# Substitutions at the interface between a minibinder and FliJ

The target was FliJ from Paraperlucidibaca, a helical protein of the flagellar export machinery. Its binding site comprised two helical stretches and the loop between them, with aromatic and aliphatic side chains bordered by charged ones.

Target sequence: MNRSQRLKPVVALAEREESQLAQAYTAQLQQLQAARDKLQQLVHYRADYAVMAEQVPGRPMDLARLQGARLFLQRLSDAIGMQEAEIRRIDALVSKARMSWLGAKRHQQSIDDLVTRYQRQEHHIREKREQHQQDEMASQRLAWRQNAYAS

Starting minibinder, 71 residues: SMKETFEAELEEFAGNPRALRSFLNALKILNDPDLERVFEGVDPDEMTDEEVIEKGREVREELRRIIEEEA

The predicted pose of the binder on its target:
């Protein structure tokens, strides 16, 4: 078994590690996008509710309803703040996952380059051996021809 | 209580599907554990006005039941 063939398990391991970290990075990106979408929804729903809570013309607003609207708006504002913190947390996780994936990708490329280098060396050695064998056969054919005349 | 506030707001918006859709979306996204069941598989943005009005009634009924159990 030559050197490039002995590297096959190392290539397979590097490919698996890169693929696993790529999947983890993609999952983190999807989580970040979902968190950003939820923030947009919270901001949108809070804005819509605030407008509708003001748009009850011709009705007396009692104190309980006014306090309830303010309390609900405050709860939505608190959720927005919590969601902003969650996005910052996921952003940090995305950065870590990207760095891990890029490290595995560079490692995989280094191994692929090494395999390519060994395959090129092995091919060159094989070509030299085949040329030598062809030269040997031609020399033997010439010698047999010369021996056939000595009879 | 907060449950009483939600019930009163649903009554306030009972005939207004635009207001109900907005309020139901906001209530769902807050993810109150007591309301998890009534919002399972529900997206008020994909509902018709009639479906939104009916969902508002369903959530209001659930809230009244919870309020009575806590009394």
């Amino acid at each position: 078994m030559n050197r490039s063939q002995r590297l096959k398990p190392v290539v397979a391991l590097a490919e698996r590690e890169e693929s696993q970290l790529a999947q983890a990075y993609t999952a983190q990106l999807q989580q970040l996008q979902a968190a950003r979408d939820k923030l947009q929804q919270l901001v949108h729903y809070r804005a819509d509710y605030a407008v509708m809570a003001e748009q009850v013309p011709g009705r007396p607003m009692d104190l309980a309803r006014l306090q309830g609207a303010r309390l609900f708006l405050q709860r939505l504002s608190d959720a927005i703040g919590m969601q902003e913190a969650e996005i910052r947390r996921i952003d940090a996780l995305v950065s870590k996952a990207r760095m891990s994936w890029l490290g595995a990708k560079r490692h995989q490329q280094s191994i692929d380059d090494l395999v390519t280098r060994y395959q090129r060396q092995e091919h060159h050695i094989r070509e030299k051996r085949e040329q030598h064998q062809q030269d040997e056969m031609a020399s033997q054919r010439l010698a047999w021809r010369q021996n056939a005349y000595a009879s | 209580s907060m449950k009483e506030t939600f019930e009163a707001e649903l009554e306030e918006f009972a005939g207004n599907p635009r207001a109900l859709r907005s309020f139901l979306n906001a209530l769902k996204i807050l993810n109150d554990p007591d309301l998890e069941r009534v919002f399972e598989g529900v997206d008020p943005d994909e509902m018709t006005d009639e479906e939104v009005i009916e969902k508002g009634r369903e959530v209001r009924e659930e809230l009244r039941r919870i309020i009575e159990e806590e009394a």

All structures and changes in binding were predicted by computer, and none was measured experimentally.

In the starting model, binder helix 1 lay against target Y49, R59, R65, G68, L71 and F72. Helix 2 covered a largely hydrophobic surface including target Y45, Y49, M52, F72 and L76. Each design was made from, and compared with, the best one up to that point, called the working design.

## Helix 2 and the hydrophobic surface

The substitution N25R, in binder helix 2, made the modelled interface deteriorate sharply. N25 had rested against target Y45 and formed a hydrogen bond with it. The longer arginine may have disturbed that fit in this setting, but the variant could not be placed reliably on the target.

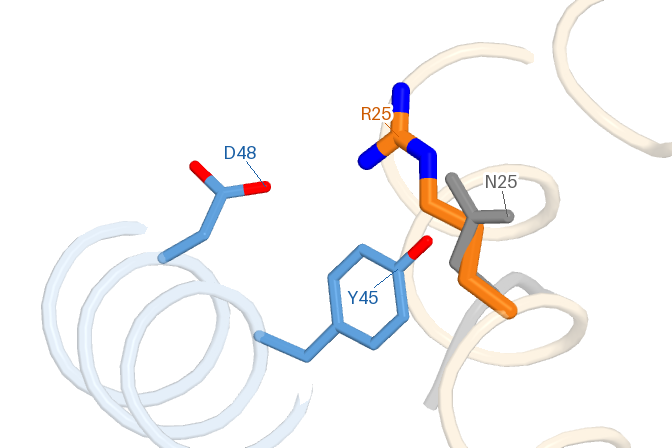
Binder N25R beside target Y45 and D48, with the old side chain in gray, the new one in orange and target residues in blue. Here and below, any dashes link polar atoms that lie close in one sampled model; the text follows the consensus of the predictions, so the two can differ.

A design combining R18T and F23L in the same helix underperformed in silico. Binder R18 had touched target M52, while F23 had met the rings of target Y49 and F72. Both replacements were smaller and may have fallen short of these partners, although no dependable model showed this and their effects were not separated.

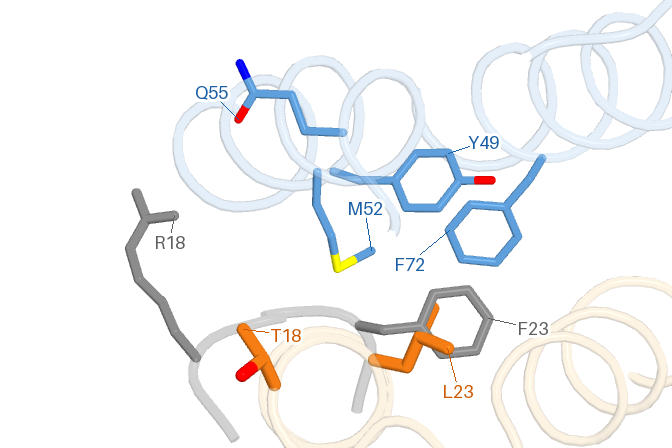
Binder R18T and F23L with target Y49, M52, Q55 and F72.

With L30V, near the end of helix 2, the modelled interface deteriorated. The leucine had nestled against target F72, R75 and L76. Valine's contacts were uncertain, but its shorter reach and lower preference for helices are both plausible explanations.

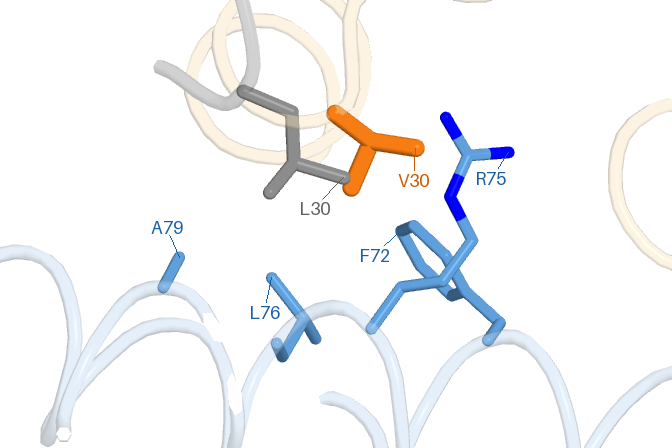
Binder L30V with target F72, R75, L76 and A79.

Enlarging a helix 2 ring through F23W gave a design that underperformed in silico. Its position on the target was unresolved. Tryptophan kept the aromatic character, so the space that phenylalanine had filled beside target Y49 and F72 may have been sensitive to size and shape.

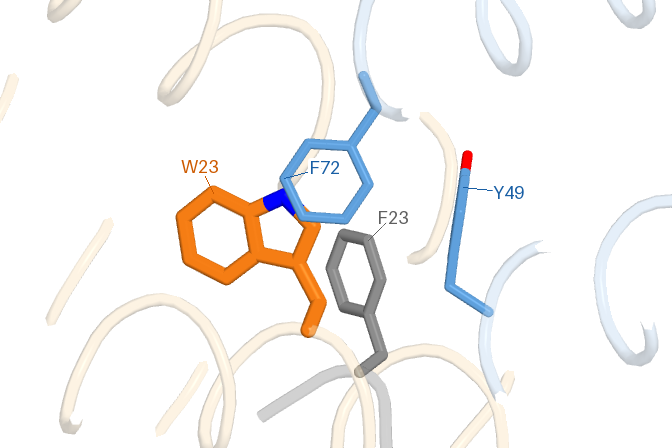
Binder F23W with target Y49 and F72.

The L30Y design also underperformed in silico. It put a rigid ring and a hydroxyl where leucine had met target F72, R75 and L76, and it yielded no trustworthy arrangement of the complex. Together with L30V, this suggested a surface that matched leucine better than a smaller or larger residue.

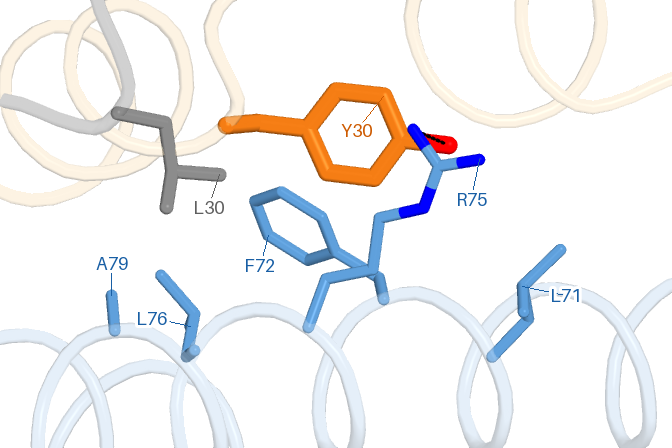
Binder L30Y with target L71, F72, R75, L76 and A79.

## Polar and nonpolar contacts across both helices

Introducing E9F and E12I into helix 1 caused a large deterioration of the modelled interface. Binder E9 had only grazed target Y49, R65 and A69, whereas E12 had formed salt bridges with target R59 and R65. Two hydrophobic side chains were probably ill suited to this charged edge, but their contacts could not be established, nor the loss assigned to either one.

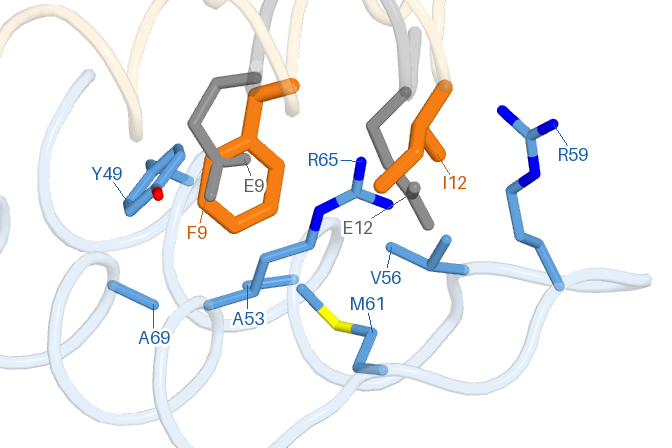
Binder E9F and E12I with target residues including Y49, R59, R65 and A69.

The helix 2 pair R18M and A26E underperformed by a wide margin in silico. Binder R18 had lain against target M52, and the small A26 against target F72 and L76. No reliable complex emerged. Burying a charge against those two nonpolar residues would be costly, although R18M may also have contributed.

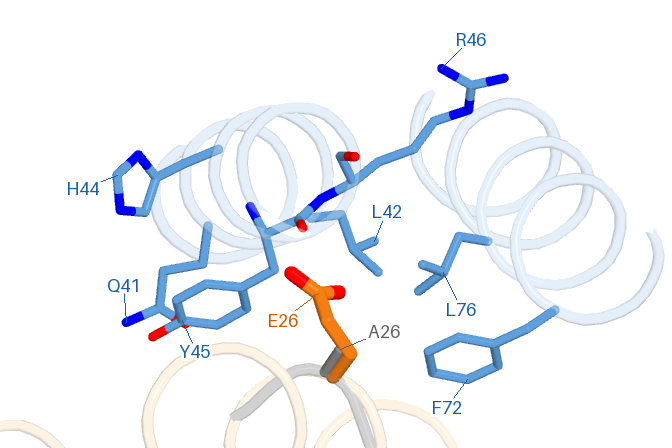
Binder A26E, with the variant overlaid on the earlier design's pose, near target residues including Y45, F72 and L76.

When F13I in helix 1 was combined with L30N in helix 2, the modelled interface deteriorated greatly. The first substitution removed a ring that had touched target Y49, and the second put a polar amide where leucine had covered target F72, R75 and L76. The new geometry was uncertain, but either could have cost hydrophobic packing.

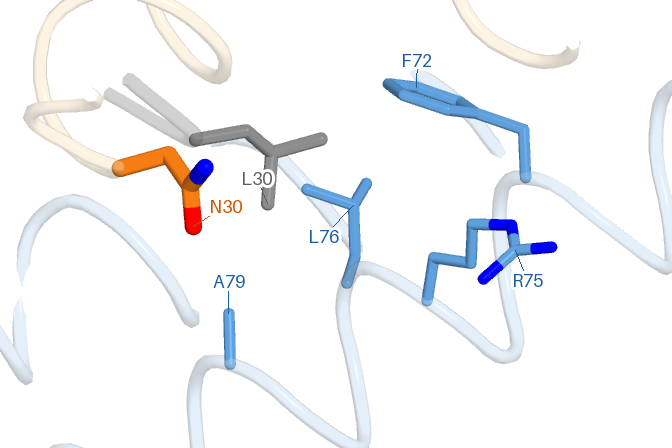
Binder L30N with target F72, R75, L76 and A79.

A design carrying the neighbouring substitutions I29Y and L30F strongly underperformed in silico. Binder I29 had fitted among target K38, Q41, L42 and Y45, while L30 had faced the other target helix. Two aromatic rings may have crowded this end of the interface, though the prediction was too unsure to show it.

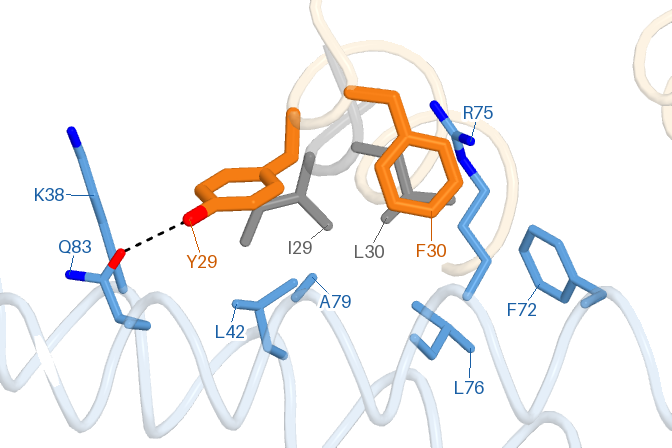
Binder I29Y and L30F with target residues including K38, L42, F72, R75 and L76.

With S22I in helix 2 and V52I in helix 3, the modelled interface improved greatly. Binder S22 had touched only target M52, whereas I22 also reached target D48 and Y49, and binder F13 gained a contact with M52. Binder position 52 had no consistent contact with the target before or after. Fuller hydrophobic packing at position 22 was therefore the likelier cause, although neither substitution was tested alone. Both were carried into the new working design.

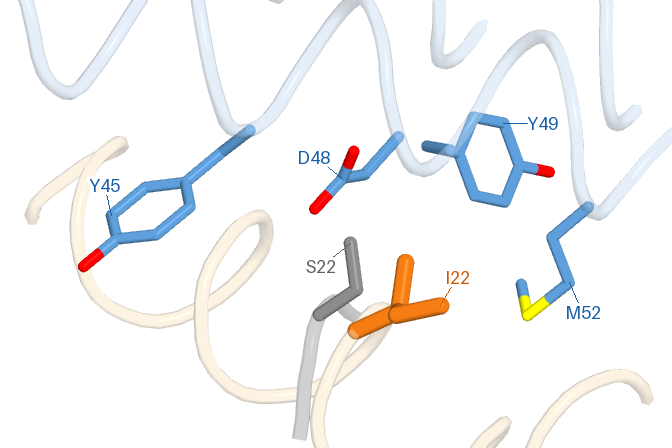
Binder S22I with target Y45, D48, Y49 and M52.

Adding F6Y in helix 1 and A26M in helix 2 produced a design that markedly underperformed the working design in silico. Both original residues had touched target F72. Y6 made no lasting contact, and M26 retained only target L76. Binder M2, T5 and F23 also lost contact with target L71, G68 and Y49, respectively. The long methionine may have wedged the surfaces apart, but its effect was not isolated.

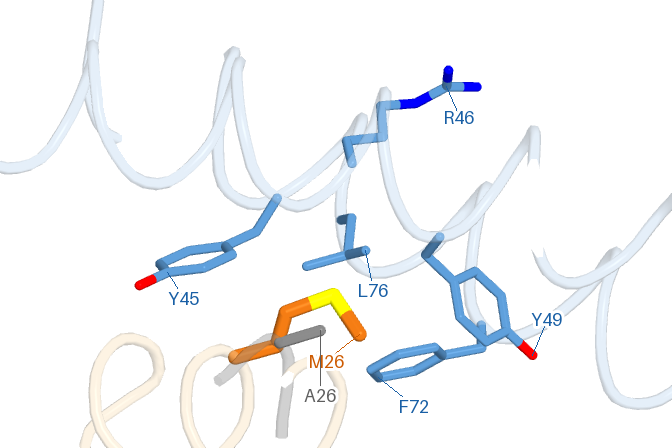
Binder A26M with target Y45, R46, Y49, F72 and L76.

Replacing two helix 2 alanines, through A19E and A26G, led to a steep deterioration of the modelled interface. A19 had touched target M52, and A26 had met target F72 and L76. The variant had no well-defined placement. Glutamate brought charge to a nonpolar contact, while glycine removed a methyl group and tends to loosen helices, so either could have been responsible.

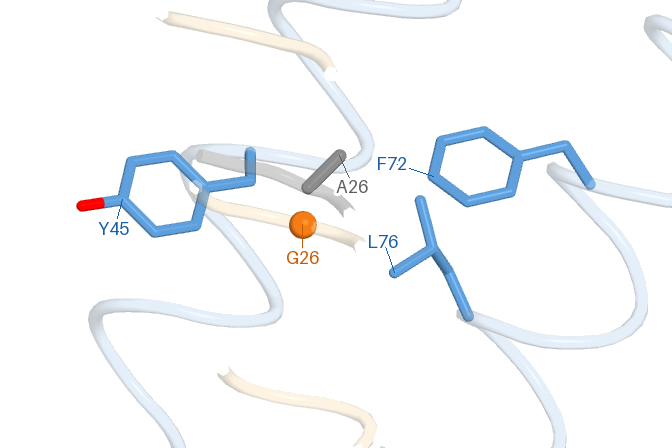
Binder A26G with target Y45, F72 and L76.

The combination of I22E and F23L underperformed heavily in silico. I22 had covered target D48, Y49 and M52, where a glutamate would offer less hydrophobic surface and might be repelled by D48. F23L again removed the ring next to target Y49 and F72. Without a dependable model, both explanations remained inferences.

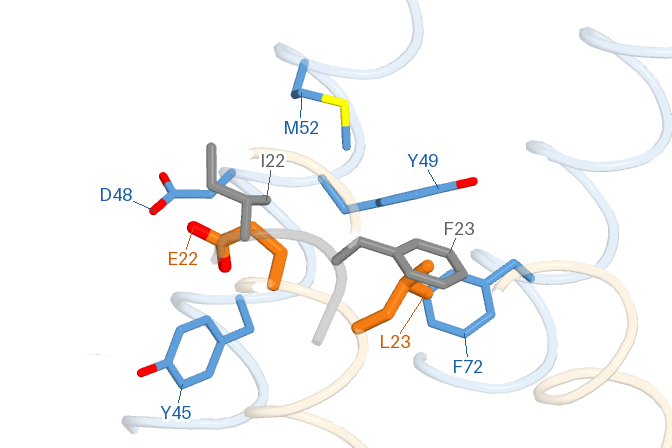
Binder I22E and F23L with target Y45, D48, Y49, M52 and F72.

## Helix 1, the target loop and the polar rim

F6Q in helix 1 left the design about level with the working design in silico, and it was not kept. F6 had leaned on target F72, whereas Q6 only brushed F72 and R75. A hydrogen bond from binder D45 to target Y45 also disappeared. Neither the ring nor that bond appeared essential.

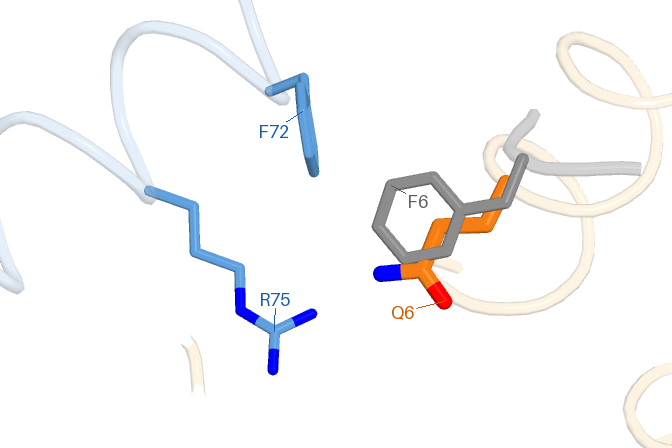
Binder F6Q with target F72 and R75.

The charge reversal E12R, in helix 1, outperformed the working design in silico. E12 had held a salt bridge with target R59. R12 instead lay against target A53 and formed hydrogen bonds with the backbone of A53 and V56, at the entry to the loop. Arginine's length and its ability to donate hydrogen bonds to carbonyl oxygens probably suited this spot. Binder M2 and F13 gained contacts with target R75 and Y49, respectively, while binder D45 lost its hydrogen bond to target Y45. E12R was carried forward.

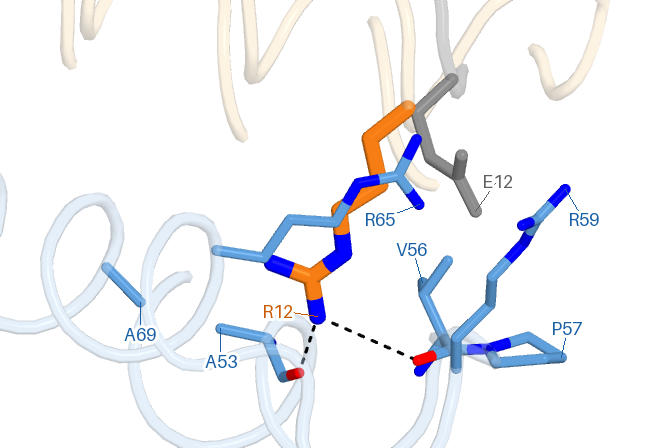
Binder E12R with target A53, V56, P57, R59, R65 and A69.

When F6Y and N25R were introduced together, the modelled interface improved, and both were kept. Y6 preserved the contact with target F72. R25 stayed against target Y45 and added a salt bridge to target D48. Elsewhere, binder E7 and E11 formed salt bridges with target R65, which binder A8 also touched. The added charge pairs may explain the gain, but neither substitution could be credited alone. N25R had underperformed in the starting design, as had F6Y alongside A26M, so their effects seemed to depend on the surrounding sequence.

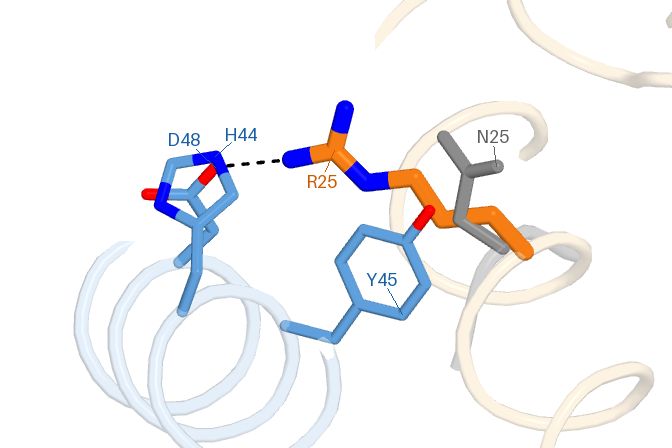
Binder N25R with target H44, Y45 and D48.

## The interface as a whole

The best design carried F6Y, E12R, S22I, N25R and V52I. It far outperformed the starting design in silico, and its interface was predicted with confidence.

Final sequence: SMKETYEAELERFAGNPRALRIFLRALKILNDPDLERVFEGVDPDEMTDEEIIEKGREVREELRRIIEEEA

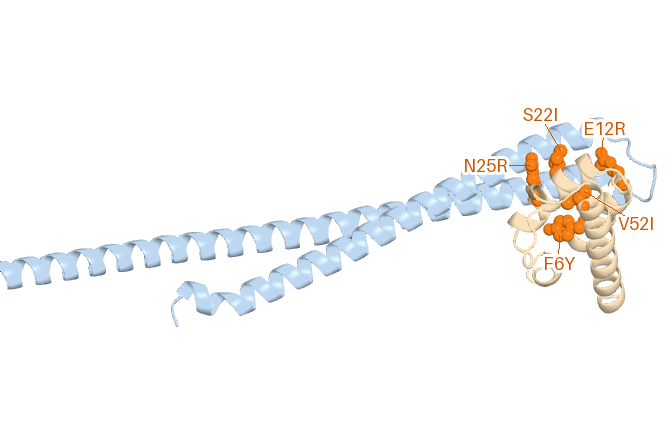
The whole final complex, with the target in pale blue, the binder in pale orange and side chains that differ from the start as orange spheres.

The predictions favored a closely fitted hydrophobic face on binder helix 2. This meant isoleucine at 22 against target D48, Y49 and M52, phenylalanine at 23 against Y49 and F72, a small alanine at 26 against F72 and L76, isoleucine at 29 near L42 and Y45, and leucine at 30 against F72, R75 and L76. Single substitutions supported the preferences at 23 and 30, while the others rested on paired changes.

Around that face, the models favored polar partners: arginine at binder position 12 for the target backbone at A53 and V56, glutamates at 7 and 11 for target R65 and, in the later sequence, arginine at 25 for target D48. Position 6 was comparatively tolerant. The predictions argued against resizing binder residues 23 or 30 and, less directly, against charge at 19, 22 or 26, glycine or bulk at 26, an aromatic ring at 29, and hydrophobic residues at both 9 and 12.